The starting design was a 69-residue minibinder that lay with its third and fourth helices against a largely aromatic surface of the target, a GUN4-like domain-containing protein from Cyanobacteriota.

Target sequence: MREPDWSLEDLEQLLQQQEWQAADQVTQALLLAAVEGKVHRSLSPQALASISCRRLHDINHLWVTASHGQFGFSVQHRLYTELAKTFDITELNLITPHPFCQQVGWLMVTVPRPLAFFKFYDFLDFSLGAPQGHLPAYWYWRLSWLESWRTGGFGSGRGAGFADLARLDAMMLRWTRCSQV

Starting binder: GREEILRQVRALLSPDEARAFDRFAEEAPEAEFVLAIARVYLSEEDAPRARRSLQGFLRQVIAEWRAEQ

Predicted structure:
Amino acid sequence: MREPDWSLEDLEQLLQQQEWQAADQVTQALLLAAVEGKVHRSLSPQALASISCRRLHDINHLWVTASHGQFGFSVQHRLYTELAKTFDITELNLITPHPFCQQVGWLMVTVPRPLAFFKFYDFLDFSLGAPQGHLPAYWYWRLSWLESWRTGGFGSGRGAGFADLARLDAMMLRWTRCSQV
Amino acid sequence: GREEILRQVRALLSPDEARAFDRFAEEAPEAEFVLAIARVYLSEEDAPRARRSLQGFLRQVIAEWRAEQ
């Protein structure tokens, strides 16, 4: 059983109405529907690697346009690649928060010790006041907290609704490959 | 402290949920991390929104814990 068949026009209307959270959720459904090859139930790293480049670019264009450059995969990719010049963001650092996830505002950071937790999805900032690259986020937020705990991501800056770093890396790589064609 | 965080957590939950969470807090190895997260959200400046978000999280924790038992 599938979610309703959302269209790019549905996404565009939600973005024009500034329904950021609903647009984010529709974006995840559109990405999943755009995976080429066998049917996938979730946006695993393997599924992300197979998203139609045309669909990925079309979705991104809608986000960038509606947000005046604040949101979009291309914005996230730019931030990710810039941070990769300074940090090894493809591997976990158990001592410090993940630089990309922190930059885009996905983490809660505690004081006095430098613990970082991924925000609950409904605690993200669904407004233009959010950091650059904050949205779309739901493609990353699909795992339960229990699965996060079992994979070692919970409380350490890895995510599982946050997806592990493999999912983040897969989306960034897909954007790169789609930009080369 | 820990007891104060538990008191505030219980206030976000129904009596049945609060009883389940007390058992989770005594038995589950991840309980201290869940309480650390609760402490952060209970300290947030936007208290009404943070409490609603925390409530949803705690209910999910309870539901997943119960399914595992």

All structures and binding changes here were computed predictions, and none was measured experimentally.

On binder helix 3, Phe33, Ile37, Val40 and Tyr41 covered a patch that included target Met108, Phe117, Phe120 and Phe154. On helix 4, Arg49 and Ser53 hydrogen-bonded to the target stretch from Asp122 to Leu124, while Phe57 and its neighbours leaned on target Trp145. Throughout, residues numbered above 100 belong to the target and the rest to the binder.

## Variant 1: G56K and F57H

Gly56 had no steady target contact, while Phe57 rested against Phe120, Trp145 and Phe154. Carrying G56K and F57H, the binder was predicted to bind better than the starting design, and it became the running best.

His57 stayed against Phe120 and hydrogen-bonded to Asp122 and Ser156, whereas Lys56 only grazed Asp122. Val34 gained Phe154, and Val61 switched to it from Trp145. Histidine probably suited this partly polar site by combining a flat ring with hydrogen-bonding nitrogens, although its effect was not isolated.

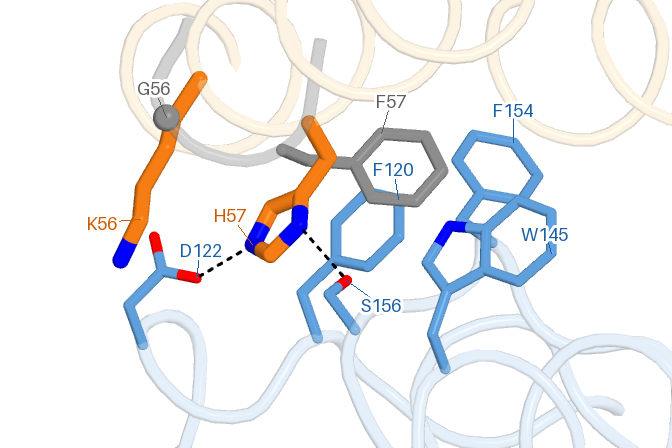
F57H and G56K, with old side chains in gray, new ones in orange, and target Phe120, Asp122, Trp145, Phe154 and Ser156 in blue. These views use one predicted model apiece and draw its polar contacts as dashes; the text follows the consensus of the predictions, so the two can differ.

## Variant 2: I37G and V40A

Ile37 sat among Phe117, Phe120, Phe154 and Ala160, and Val40 touched Met108, Thr110 and Phe117. Given I37G and V40A, the binder was expected to bind far worse, and the running best stood.

Both new residues scarcely reached the target. Glycine likely left a hollow among the aromatic rings and may also have loosened the helix.

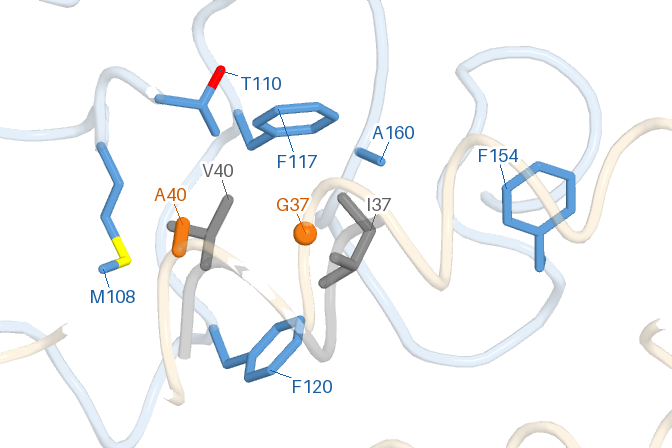
I37G and V40A beside target Met108, Thr110, Phe117, Phe120 and Phe154.

## Variant 3: K56R and H57F

Lys56 lightly brushed Asp122, while His57 touched Phe120 and bonded to Asp122 and Ser156. Swapped into the running best, K56R and H57F sharply impaired predicted binding and were dropped.

Arg56 formed a salt bridge with Asp122 and Phe57 met Phe120 and Trp145, but the binder shifted, taking Val34 and Val61 off Phe154. The new charge pair apparently could not make up for the lost hydrogen bonds and packing.

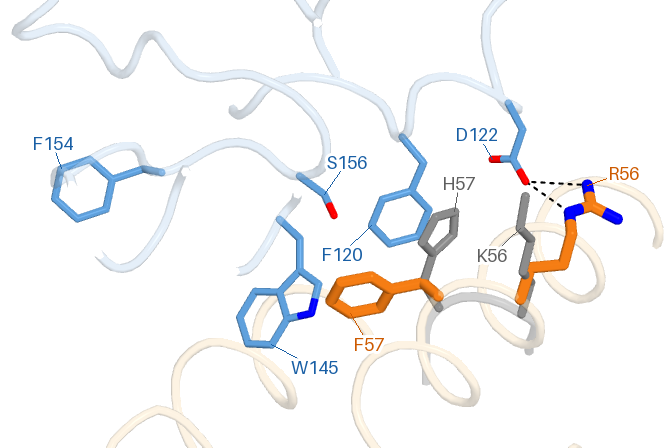
K56R and H57F near target Phe120, Asp122, Trp145 and Ser156.

## Variant 4: F33L and S53Y

Phe33 lay against Gly152, Phe154, Ala160 and Phe162; Ser53 hydrogen-bonded to Asp122 and touched Phe123. With F33L and S53Y, modelled binding fell far below that of the running best.

The binder could not be placed reliably, so its new contacts were unknown. Leucine may have underfilled the ring's site, or tyrosine may have crowded the space beside Asp122.

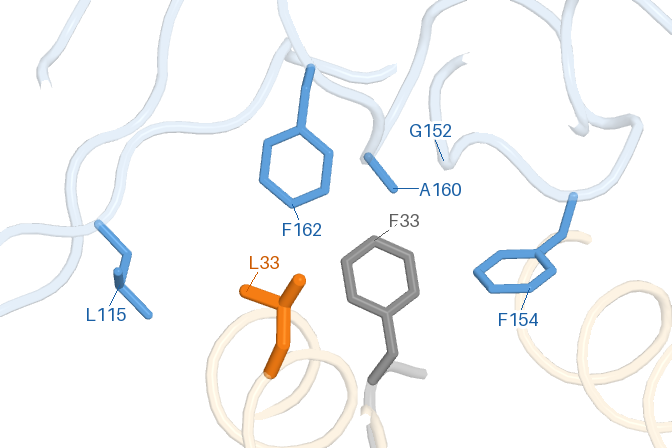
F33L with target Gly152, Phe154, Ala160 and Phe162.

## Variant 5: I37V and V40A

Ile37 contacted Phe117, Phe120, Phe154 and Ala160, with Val40 one turn along on Met108, Thr110 and Phe117. Given I37V and V40A, the binder was predicted to bind better, and both mutations joined G56K and F57H in the running best.

Val37 kept all four partners despite being one carbon smaller, and Ala40 kept Phe117. Variant 2 differed only in having Gly37, so the valine side chain clearly mattered. The contacts did not explain the gain over Ile37 and Val40.

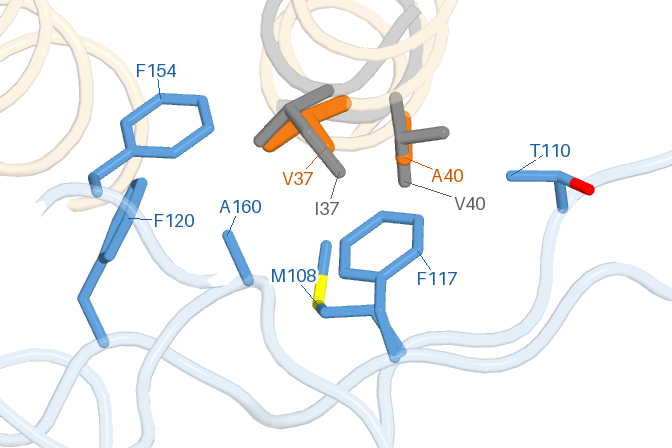
I37V and V40A among target Met108, Phe117, Phe120, Phe154 and Ala160.

## Variant 6: A40V and Y41F

Ala40 touched Phe117. Tyr41 nestled against Met108, Phe120 and Phe123 and hydrogen-bonded to the Phe120 backbone. Introduced into the running best, A40V and Y41F greatly weakened computed binding and were not kept.

Val40 regained Met108 and Thr110, and Phe41 retained the ring contacts, but the hydrogen bond was gone. Phe33 also lost Phe117, and Val37 lost Phe120. The missing hydroxyl, the added bulk at position 40, or both may have unsettled helix 3.

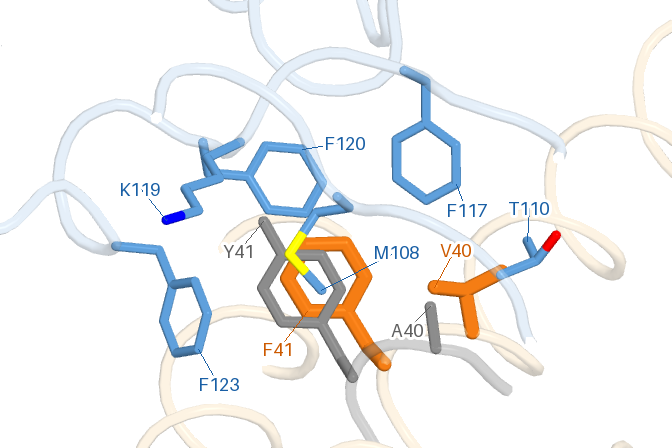
A40V and Y41F beside target Met108, Thr110, Phe117, Phe120 and Phe123.

## Variant 7: Y41T and L58D

Tyr41 held the Phe120 backbone and the surrounding hydrophobic side chains, whereas Leu58 only skimmed Phe154. Carrying Y41T and L58D, the binder was severely impaired in predicted binding, and the running best remained.

No dependable binding geometry emerged. Threonine was probably too short to replace tyrosine, and aspartate may have put an unfavorable charge near a nonpolar surface.

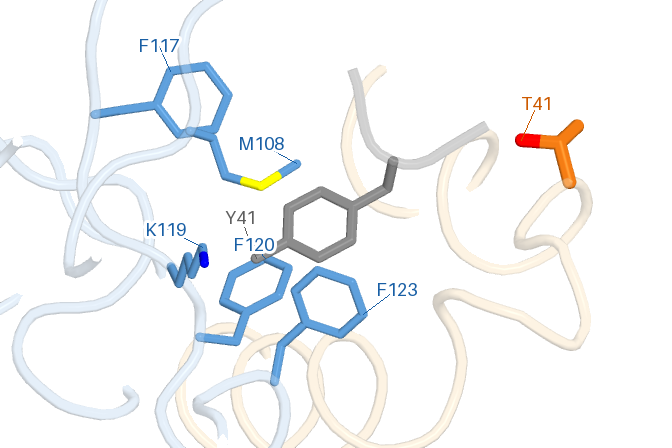
Y41T laid onto the earlier design's pose, with target Met108, Phe120 and Phe123.

## Variant 8: V34N and Y41F

Val34 leaned on Phe154, and Tyr41 touched Met108, Phe120 and Phe123. Given V34N and Y41F, the binder was expected to bind much worse than the running best.

Its position on the target was uncertain. Asparagine brought a polar amide to a hydrophobic contact, and phenylalanine lacked the hydroxyl for the backbone bond; either could have been responsible.

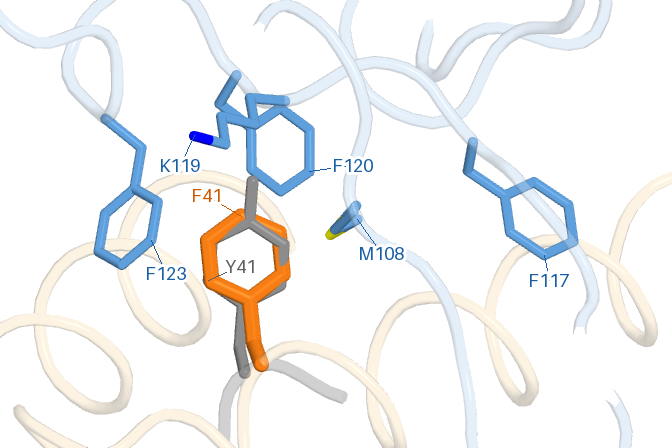
Y41F with target Met108, Phe117, Phe120 and Phe123.

## Variant 9: V37G and H57F

Val37 filled the space among Phe117, Phe120, Phe154 and Ala160, while His57 linked Asp122 and Ser156. Swapped into the running best, V37G and H57F strongly impaired modelled binding and were discarded.

There was no trustworthy pose to inspect, but the pair plausibly removed hydrophobic packing from one helix and polar anchoring from the other.

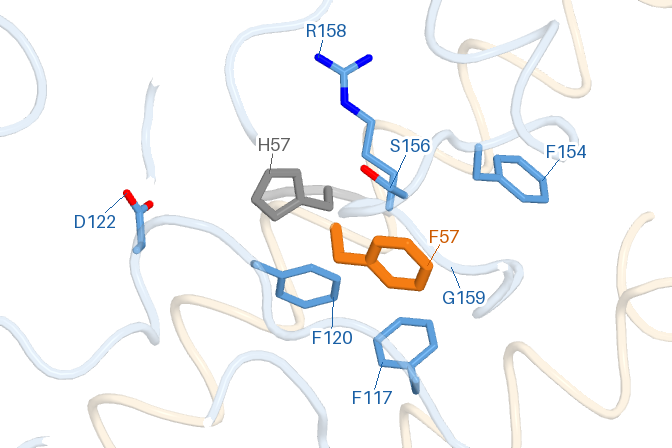
H57F near target Phe120, Asp122, Phe154 and Ser156.

## Variant 10: V37G and A40V

Val37 and Ala40 shared Phe117, with Val37 also reaching Phe120, Phe154 and Ala160. With V37G and A40V, predicted binding was far poorer than that of the running best.

Gly37 hardly met Phe117, and Phe33 lost it, although Val40 covered Met108, Thr110 and Phe117. Extra packing one turn away apparently could not compensate for an empty position 37.

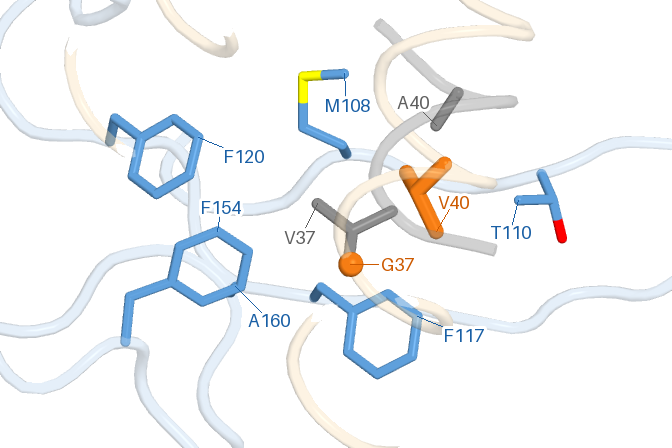
V37G and A40V beside target Met108, Thr110, Phe117, Phe120 and Phe154.

## Variant 11: A50M and H57K

Ala50 sat against Phe123, and His57 engaged Phe120, Asp122 and Ser156. Given A50M and H57K, the binder was predicted to bind far worse, so neither was retained.

The complex was too uncertain to assign contacts. Methionine may have been too long beside Phe123, and flexible lysine, though opposite in charge to Asp122, may not have reproduced histidine's geometry.

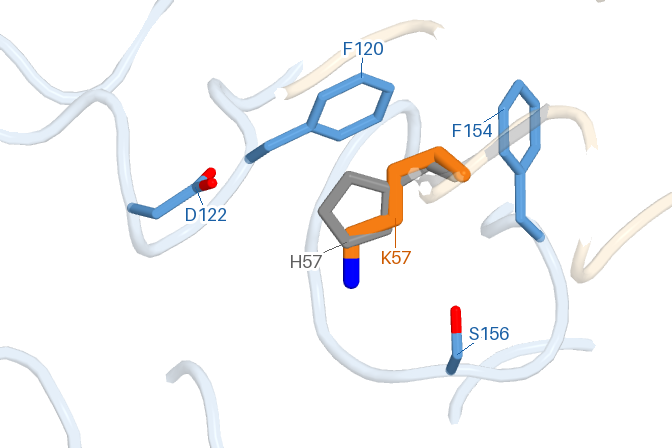
H57K with target Phe120, Asp122, Phe154 and Ser156.

## Variant 12: A36Y and K56H

Ala36 made only glancing contact with Thr110, Leu115 and Phe117, as did Lys56 with Asp122. Placed in the running best, A36Y and K56H left computed binding about the same and were not carried forward.

Tyr36 hydrogen-bonded to Thr110 and lay against Leu115 and Phe117, while His56 still only grazed Asp122. Phe33 lost Phe117, so the added contacts may have amounted to a trade.

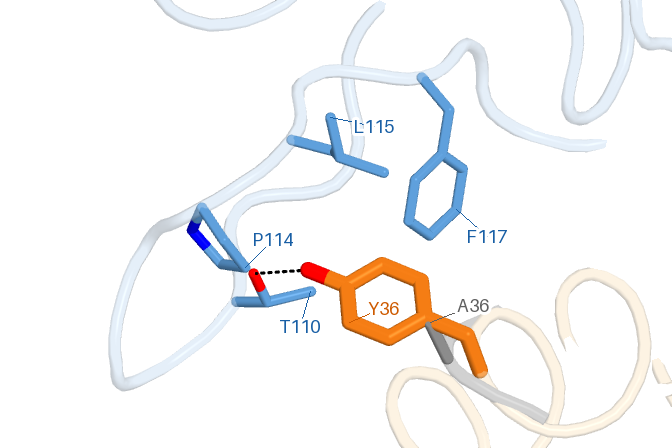
A36Y near target Thr110, Pro114, Leu115 and Phe117.

## Variant 13: S53K and Q60H

Ser53 bonded to Asp122 and touched Phe123, while Gln60 just reached Ser156. Carrying S53K and Q60H, the binder was greatly impaired in predicted binding, and the running best held.

No reliable arrangement was found. As with tyrosine in variant 4, a large residue at position 53 may not have fitted, though His60 could also have contributed.

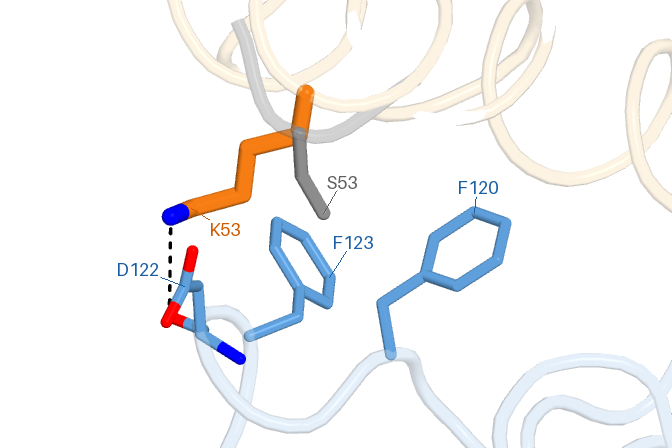
S53K beside target Phe120, Asp122 and Phe123.

## Variant 14: S53F and H57L

Ser53 and His57 both hydrogen-bonded to Asp122, and His57 also to Ser156. Given S53F and H57L, the binder was expected to bind far more weakly than the running best.

Its placement was unresolved. Neither new side chain could donate a hydrogen bond, so the original pose would probably have buried the Asp122 carboxylate without its partners.

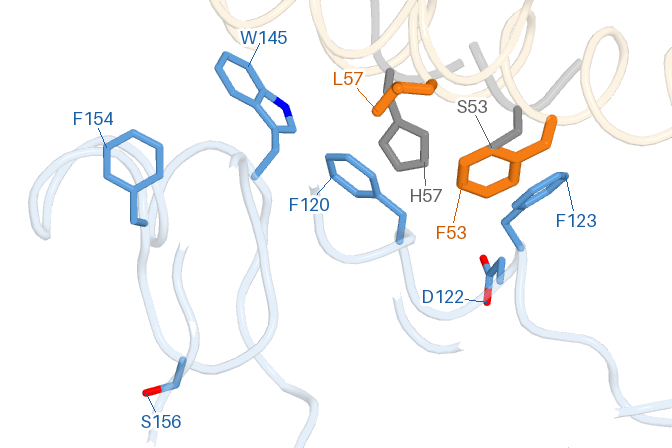
S53F and H57L among target Phe120, Asp122, Phe123 and Ser156.

## Variant 15: V37Y and A40M

Val37 touched Phe117, Phe120, Phe154 and Ala160, and Ala40 touched Phe117. Swapped into the running best, V37Y and A40M sharply reduced predicted binding and were dropped.

Tyr37 kept Phe117 and Phe120 and bonded to the Phe118 backbone, but gave up Phe154 and Ala160. Met40 spread over Met108, Val109, Thr110 and Phe117. Phe33 lost Phe117 and Val61 lost Phe154, suggesting that the extra bulk disturbed the wider fit.

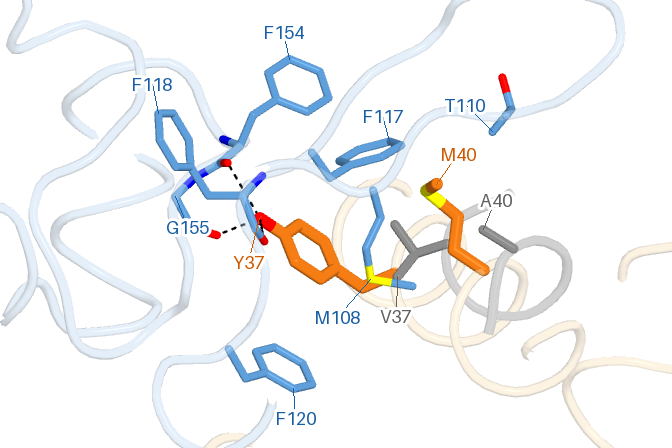
V37Y and A40M with target Met108, Phe117, Phe118, Phe120 and Phe154.

## The final design

Variant 5, carrying I37V, V40A, G56K and F57H, was the overall best. It was predicted to bind far better than the start, with a confidently modelled interface.

Final binder: GREEILRQVRALLSPDEARAFDRFAEEAPEAEFVLAVARAYLSEEDAPRARRSLQKHLRQVIAEWRAEQ

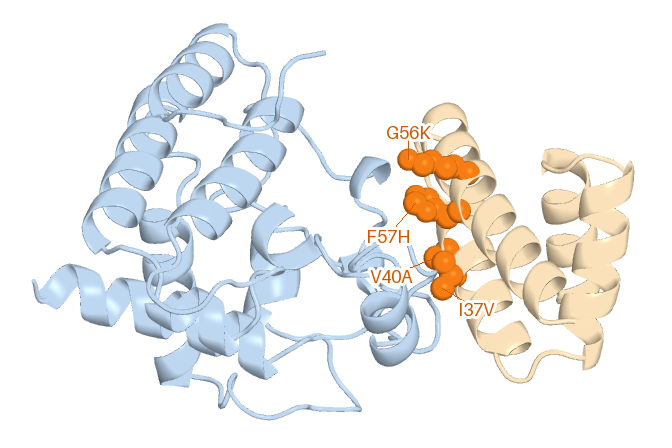
The final complex, with the target in pale blue, the binder in pale orange and side chains that differ from the start as orange spheres.

## What this target wants

Because mutations came in pairs, most preferences at single positions were inferences. On binder helix 3, the predictions favored a closely fitted hydrophobic face against target Phe117, Phe120 and Phe154: aromatic Phe33, nonpolar Val34, compact branched Val37 and small Ala40. Tyr41 supplied both a ring and a hydrogen bond to the target backbone.

On helix 4, they favored small polar Ser53 and His57 bonding to target Asp122, with His57 also reaching Ser156 and small Ala50 against Phe123. Glu44, Arg49, Val61 and Glu64 also made contacts but were never mutated, while positions 36 and 56 tolerated some change.

The predictions disfavored variants with glycine or tyrosine at 37, larger residues at 40, 50 or 53, or replacements for Tyr41 or His57. Extra contacts did not help in the models when they came at the expense of existing packing and hydrogen bonds.